# Side-chain recognition between a minibinder and a HAD-superfamily hydrolase

Target sequence: MPEADASPLHSGLFLDLDGTLADSVAALKNAYHSFLASFGASGDEAEFQRLNGPPLGEIIERLRMTHKLPGTPADLLQKYAAMVSQAHHSARPAAGAFELLAHARERGLKIAVVTSSPKLSAQGWLAVAGLADKIDDVVGGDEVTSGKPAAEPYIRALRRLNCSAALSHAVEDSRIGATAAVAAGLKTWALAPPKDRAGWPGQVVFIERLTDLLGRVPAC

Starting binder sequence: SLKDELIKALKKLKAKFNIGFLDIYINAIKKRSETKYYVWILAFAIEAIAQFAKENGLVKEIKKEVEKLIDKFKKDFSDEDTKKLKNRADIYFS

Modelled complex:
């Protein structure tokens, strides 16, 4: 019954993993270049930036066509996913991650990680990184029918933590992720340097570092 | 203790196949005291171990040892977590 949920909804902070809480972009870039080099192909910075955010299957289809890579899409995906996994396993917490999470908990926020990665992989990384005890929930890409840029991952996280989208914020480092968060009704902070701000949803508020959010997230 | 026995099992696996990166997970386990974090760290480690096995042509051998490790701790982890770990090994080693 809808009336059974009459208790006040919470405020939350909903965080992307790769490029947001995890300093994984440099290692992901190395994986991208190494993958192409293994087939004698060469990538570039512009291509890598266009691939930041899409699901791995889409990334592989684009790379396969652009570079005329041999093999089946399934074999290519398996190889690239393995290299991406290695990048995740080496990633350190992003600068300001501990500070932001501690601040959000002091303000009484519910905190979720919303990621395209599998839930157990994200939980494992959070545990290794020492952040897991500050996270209330993780929504993985394996839990949704439609991944980012669809709103479903963020909507699922909001429902599980009983949070109001209107009272909650998201932090994303990709256009696709920010699109998902905005579509879910979240005030969305976009981690992007001034030179890389074209093509984002118009509703985002840009920041350069996680610590720019200190004092700007909601209180419960 | 569960922590000590899990670390010992991972060190045996590391030594048997020369899997140097297992120290990352061993050190993470040393810093934790709750069983759920051991399960999460092990699940994450299984992903990396499976990739190592594929790259080195040791899938059958290493999968067998990972399954033995999971079974060794099934009474400590719960039935549900044991099933999750086994399913994860099946997925990643395939």
């Amino acid at each position: 019954m809808p009336e059974a949920d009459a208790s006040p909804l919470h405020s939350g902070l909903f965080l992307d993993l790769d490029g947001t809480l995890a300093d994984s972009v440099a290692a992901l870039k190395n994986a991208y270049h190494s993958f192409l080099a293994s087939f004698g192909a060469s990538g570039d910075e512009a291509e890598f930036q266009r691939l930041n955010g899409p699901p791995l299957g889409e990334i592989i289809e684009r790379l396969r066509m652009t570079h005329k890579l041999p093999g089946t899409p399934a074999d290519l995906l398996q190889k690239y996913a393995a290299m991406v996994s290695q990048a995740h396993h080496s990633a350190r917490p992003a600068a300001g991650a501990f500070e932001l999470l501690a601040h959000a908990r002091e303000r009484g926020l519910k905190i979720a990680v919303v990621t395209s990665s599998p839930k157990l992989s994200a939980q494992g990384w959070l545990a290794v990184a020492g952040l897991a005890d500050k996270i209330d929930d993780v929504v993985g890409g394996d839990e949704v029918t439609s991944g980012k840029p669809a709103a479903e991952p963020y909507i699922r996280a909001l429902r599980r933590l009983n949070c109001s989208a209107a009272l909650s914020h998201a932090v994303e480092d990709s256009r696709i992720g920010a699109t998902a968060a905005v579509a879910a009704g979240l005030k969305t902070w976009a981690l992007a340097p001034p030179k890389d701000r074209a093509g984002w949803p118009g509703q985002v508020v840009f920041i350069e570092r996680l610590t720019d959010l200190l004092g700007r997230v909601p209180a419960c | 203790s569960l922590k000590d026995e899990l670390i010992k099992a991972l060190k045996k696996l590391k030594a048997k196949f020369n899997i140097g990166f297992l120290d990352i997970y061993i050190n993470a386990i040393k810093k934790r005291s709750e069983t759920k974090y051991y399960v999460w760290i092990l699940a994450f480690a299984i992903e990396a171990i499976a990739q190592f096995a594929k790259e080195n042509g040791l899938v059958k051998e290493i999968k067998k040892e990972v399954e033995k490790l999971i079974d060794k701790f099934k009474k400590d982890f719960s039935d549900e977590d044991t099933k999750k770990l086994k399913n994860r090994a099946d997925i990643y080693f395939s």

The target was a HAD-superfamily hydrolase (subfamily IA, variant 3) from Alphaproteobacteria, and the binder a 94-residue miniprotein. The site was mostly helical. Target residues Gly124, Trp125, Ala127 and Val128 formed a largely nonpolar patch, flanked by Leu120 and Ala132, while Ser85, His89 and Ser121 offered polar groups nearby. The binder addressed this surface mainly through helix 3, with support from helices 2 and 5.

All structures and effects on binding described here were computed rather than measured. Each mutant was made from, and compared with, the best design so far, called the incumbent.

## 1. E47H

The prediction for E47H was that binding went down. In binder helix 3, Glu47 had hydrogen-bonded to target Ser85, His89 and Ser121, whereas histidine engaged only His89. Binder Gln51 also lost target Ala82, and binder Arg88 its bond to Ser121. The ring probably could not bridge these polar groups as the carboxylate had.

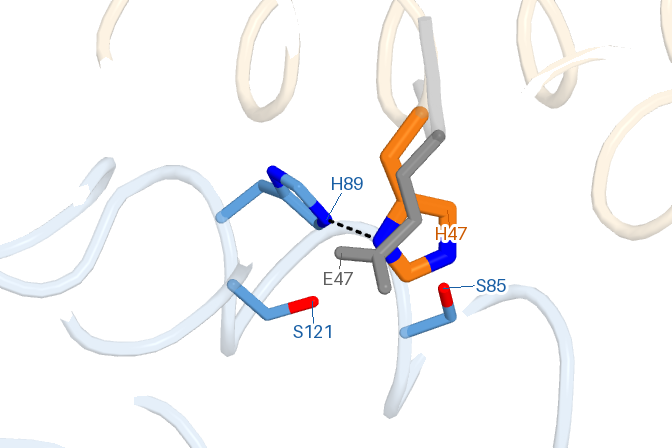
E47H, with the old side chain in gray, the new in orange, and target Ser85, His89 and Ser121 in blue. Each close-up shows one of several predicted models, with close polar atoms joined by dashes; the discussion ignores those that don't recur across predictions.

## 2. A43E

A43E likely made the binder looser than the incumbent, according to the prediction. Both side chains rested against target Leu120 from helix 3, and the hydrogen bond between binder Arg88 and target Ser121 disappeared. A charged group was presumably a poor neighbor for leucine.

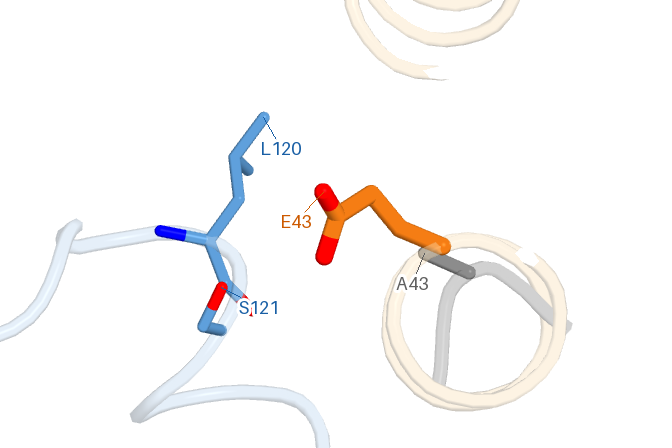
A43E with target Leu120 and Ser121.

## 3. S94V

The computed verdict on S94V was that it stabilized binding, and this mutant became the incumbent. At the binder's C-terminus, serine had only grazed target Gln78, and valine made no persistent contact with the target. The contacts did not explain the gain.

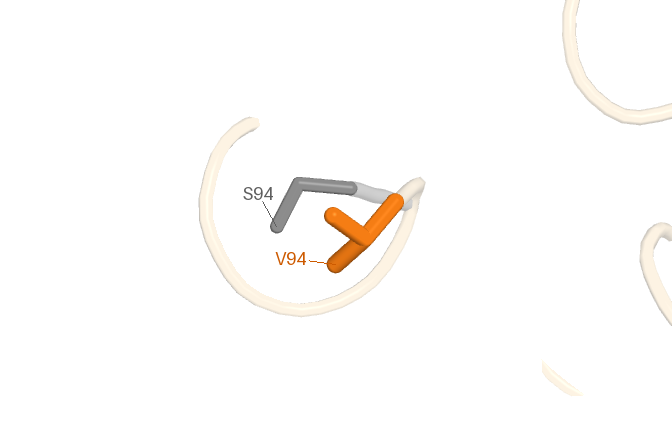
S94V, with no target residue near enough to be drawn.

## 4. F44H

Relative to the incumbent, F44H weakened the predicted interaction. From binder helix 3, Phe44 had lain against target His89, Ser121, Gly124, Trp125 and Val128. Histidine kept all but Ser121, and binder Trp40 gained target Ala127. The smaller, more polar ring probably suited this largely nonpolar patch less well.

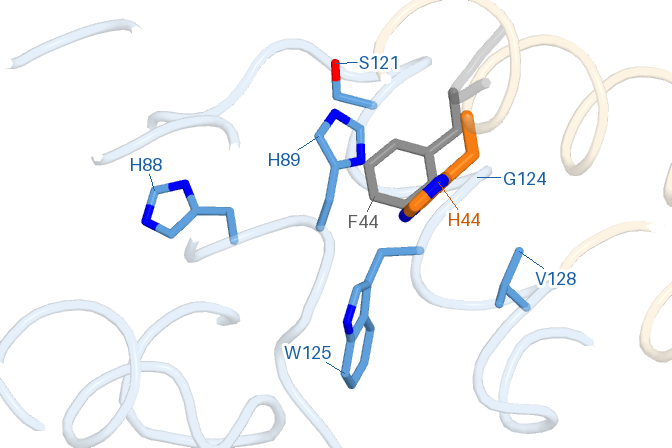
F44H with target His88, His89, Ser121, Gly124, Trp125 and Val128.

## 5. F44T

With F44T, affinity was expected to decrease sharply. Threonine retained only target Gly124 among the former partners of the ring, although binder Trp40 again picked up target Ala127. So short a side chain presumably left much of the space beside target Trp125 and Val128 empty.

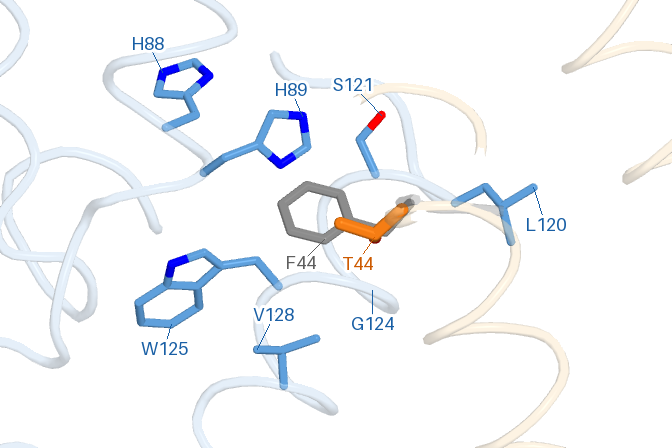
F44T amid target residues including His89, Gly124, Trp125 and Val128.

## 6. Q51M

The binder bearing Q51M was predicted to hold the target about as well as the incumbent, which stayed in place. In helix 3, glutamine had scarcely reached target Ala82, whereas methionine settled against both Ala82 and Gln86. The added contact brought no evident advantage.

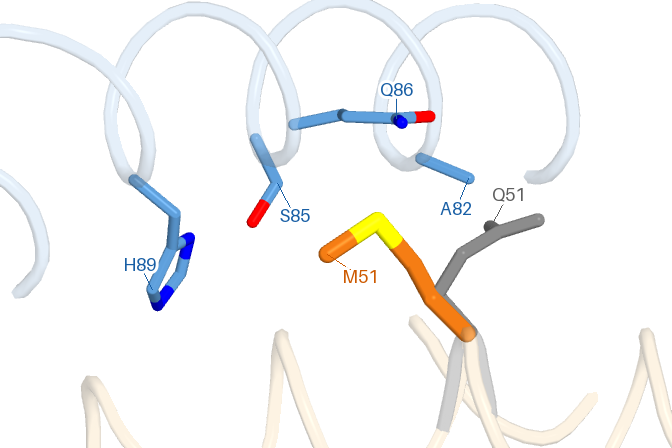
Q51M with target Ala82, Ser85, Gln86 and His89, the old binder overlaid on the new pose.

## 7. W40V

For W40V, the prediction was a fall in binding. The tryptophan in binder helix 3 had spanned target Gln123 and Ala132. Valine kept Gln123 and met Gly124 but lost Ala132, suggesting that the reach and broad face of the indole mattered.

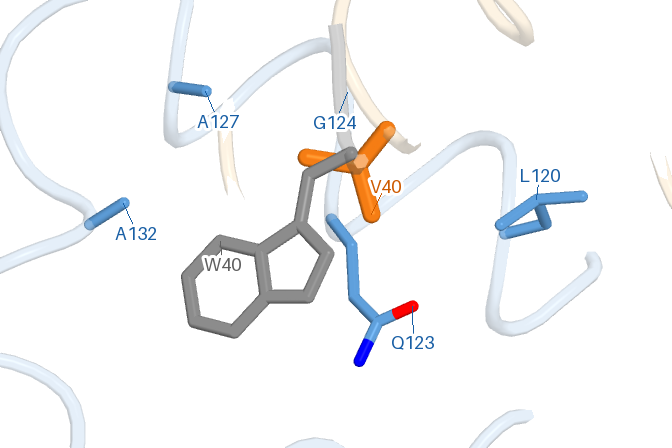
W40V with target Leu120, Gln123, Gly124, Ala127 and Ala132.

## 8. E47L

E47L was predicted to give a far looser binder than the incumbent. Leucine leaned on target Ser85 but could not replace the glutamate's hydrogen bonds to target His89 and Ser121. Binder Phe21 gained contact with His89, yet nonpolar packing appeared to be a poor substitute for satisfying these polar groups.

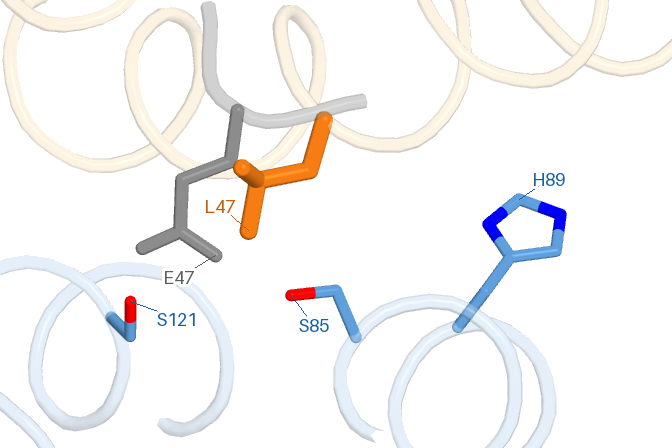
E47L with target Ser85, His89 and Ser121.

## 9. A48H

The computed verdict on A48H was neutral for binding, and the change was not kept. Alanine and histidine both met target His89 from helix 3, while binder Trp40 gained target Ala127. The position apparently had room for a larger side chain without profiting from it.

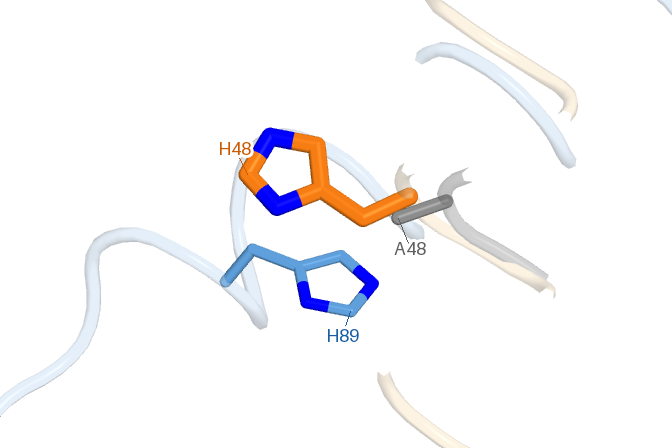
A48H with target His89.

## 10. A28V

Compared with the incumbent, A28V made the modelled interaction weaker. Valine in binder helix 2 contacted target Val128 as alanine had, but binder Ile41 lost its own contact with that residue. The extra bulk may have disturbed a close fit.

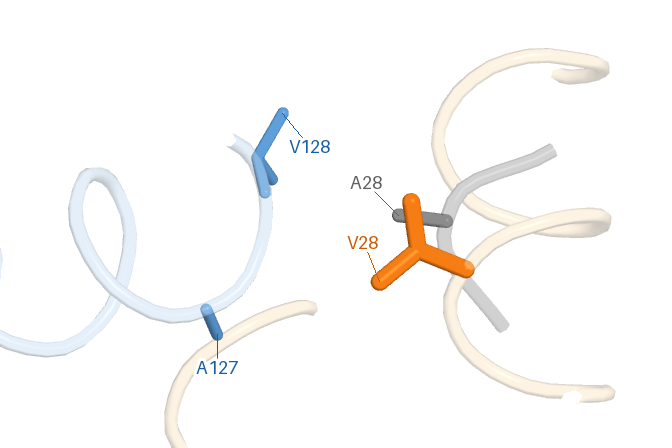
A28V with target Ala127 and Val128.

## 11. R88H

With R88H, affinity was expected to increase greatly, and the mutant, still carrying S94V, became the incumbent. In binder helix 5, histidine preserved the arginine's packing against target Leu120 but gave up its hydrogen bond to target Ser121. Binder Trp40 and Gln51 gained target Ala127 and Gln86, respectively. A compact, mostly uncharged side chain may have let helix 3 seat better, though the contacts hardly explained so large a gain.

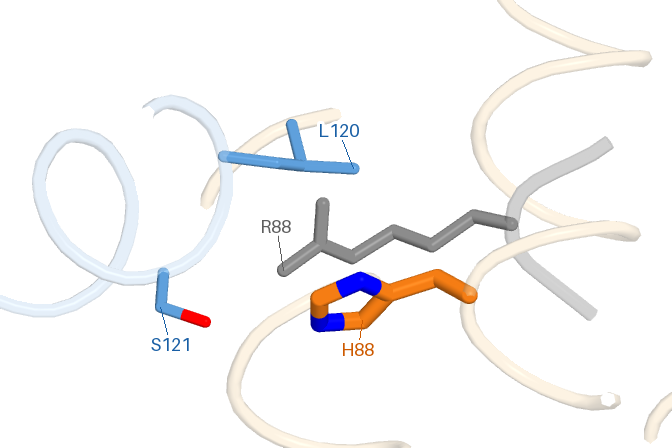
R88H with target Leu120 and Ser121.

## 12. R32Y

The binder bearing R32Y was predicted to stick about as well as the incumbent and did not replace it. From a binder loop, Arg32 had formed a salt bridge with target Asp133 and a hydrogen bond to the backbone of target Ala127. Tyrosine kept that hydrogen bond and lay against Ala127, Ala132 and Asp133, while binder Trp40 lost Ala127. The new packing seemed to offset the losses.

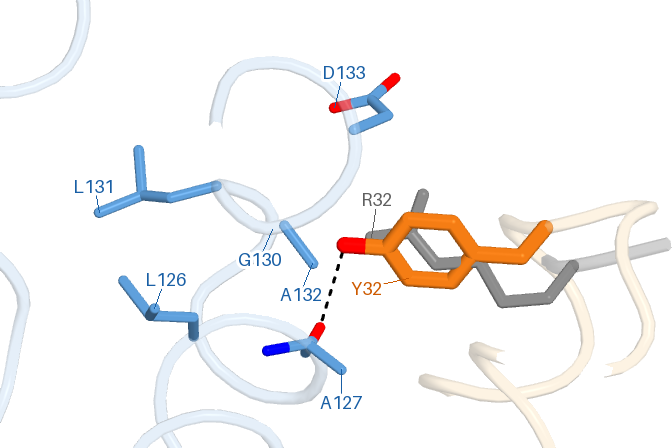
R32Y near target residues including Ala127, Ala132 and Asp133.

## 13. F44Y

The prediction for F44Y was reduced binding. Tyrosine added hydrogen bonds to the backbone of target His88 and His89 and retained most of the ring's packing, exchanging target His88 for Ser121. Binder Glu47, however, no longer packed against target Ser85. Accommodating the hydroxyl may have cost more than its bonds returned.

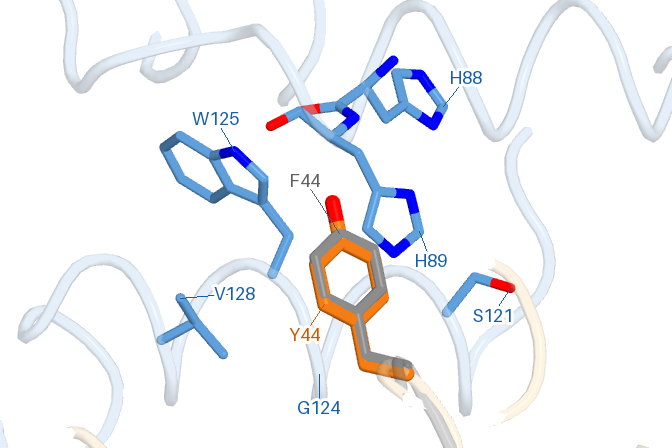
F44Y with target His88, His89, Ser121, Gly124, Trp125 and Val128.

## 14. E47D

As modelled, E47D made the binder much looser than the incumbent. Aspartate still hydrogen-bonded to target Ser85 and lay against Ser85 and His89, but the bond to target Ser121 was gone. Histidine and leucine had also lost that bond, suggesting that the position required glutamate's length as well as its carboxylate.

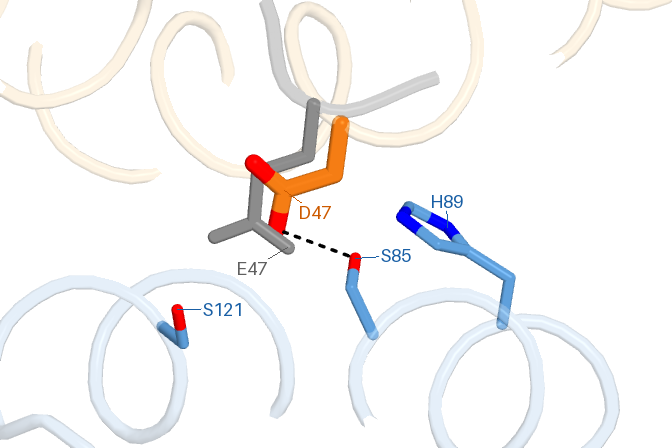
E47D with target Ser85, His89 and Ser121.

## 15. A48T

A48T was computed to destabilize binding. Alanine only brushed target His89 in this incumbent, and threonine pressed against it more fully. Since the larger histidine had been tolerated earlier, size alone was an unlikely cause; threonine's β-branching may have sat poorly in helix 3.

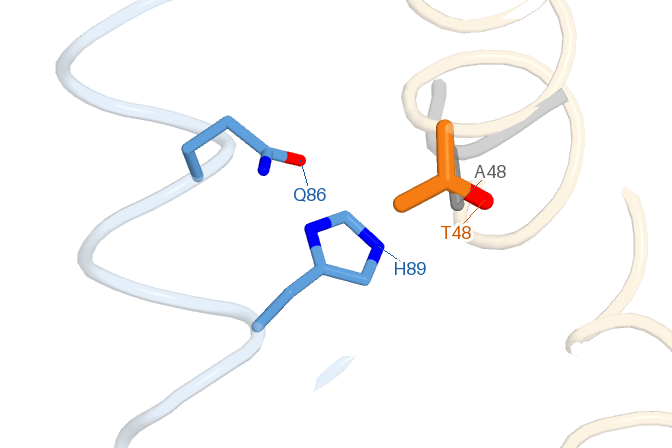
A48T with target Gln86 and His89.

## 16. V94R

Relative to the incumbent, V94R left the predicted interaction neither stronger nor weaker, and valine stayed. The terminal valine by now rested on target Gln78. Arginine did too, adding a hydrogen bond through its backbone, but binder Arg32 lost its salt bridge with target Asp133. These effects may have cancelled.

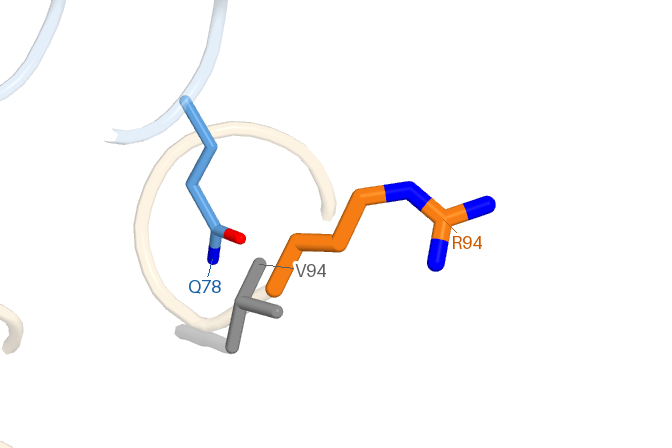
V94R with target Gln78.

## 17. K54R

With K54R, affinity was expected to stay put, and the incumbent stood. Lysine and arginine alike merely skimmed target Ala82 from binder helix 3, consistent with a charge-preserving exchange at the rim of the interface.

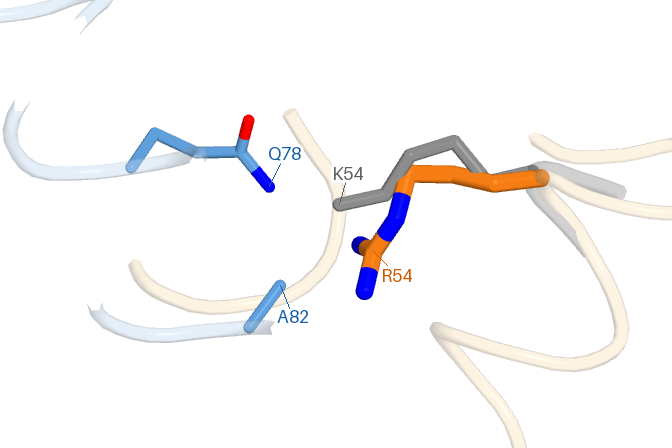
K54R with target Gln78 and Ala82.

## The best design and what the target favored

The best design carried S94V and R88H and was predicted to bind far better than the starting binder, with a confidently modelled interface.

Final binder sequence: SLKDELIKALKKLKAKFNIGFLDIYINAIKKRSETKYYVWILAFAIEAIAQFAKENGLVKEIKKEVEKLIDKFKKDFSDEDTKKLKNHADIYFV

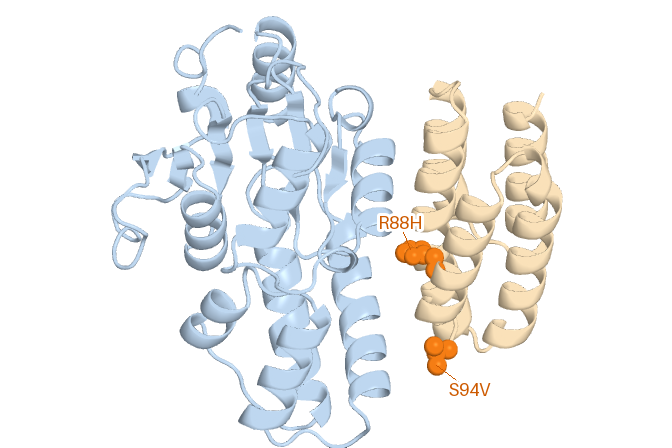
The final complex, with the target in pale blue, the binder in pale orange and the side chains that differ from the start as orange spheres.

The predictions favored an interface carried by binder helix 3: phenylalanine at position 44 on the nonpolar patch, glutamate at 47 reaching across target Ser85, His89 and Ser121, and a broad tryptophan at 40 extending to target Ala132. They preferred alanine at binder positions 28 and 43, facing target Val128 and Leu120, and strongly preferred histidine to arginine at binder position 88, also beside Leu120. At the binder's terminus, valine outperformed serine for unclear reasons, and arginine did about as well as valine. Binder positions 32, 51 and 54 tolerated the alternatives tried.

In the binder, the predictions argued against shrinking or adding polarity to residue 44, shortening or removing the acidic side chain at 47, trimming residue 40, placing an acid at 43, and introducing β-branched residues at 28 or 48. Matching the shape and polarity of the site appeared to matter more than simply adding contacts.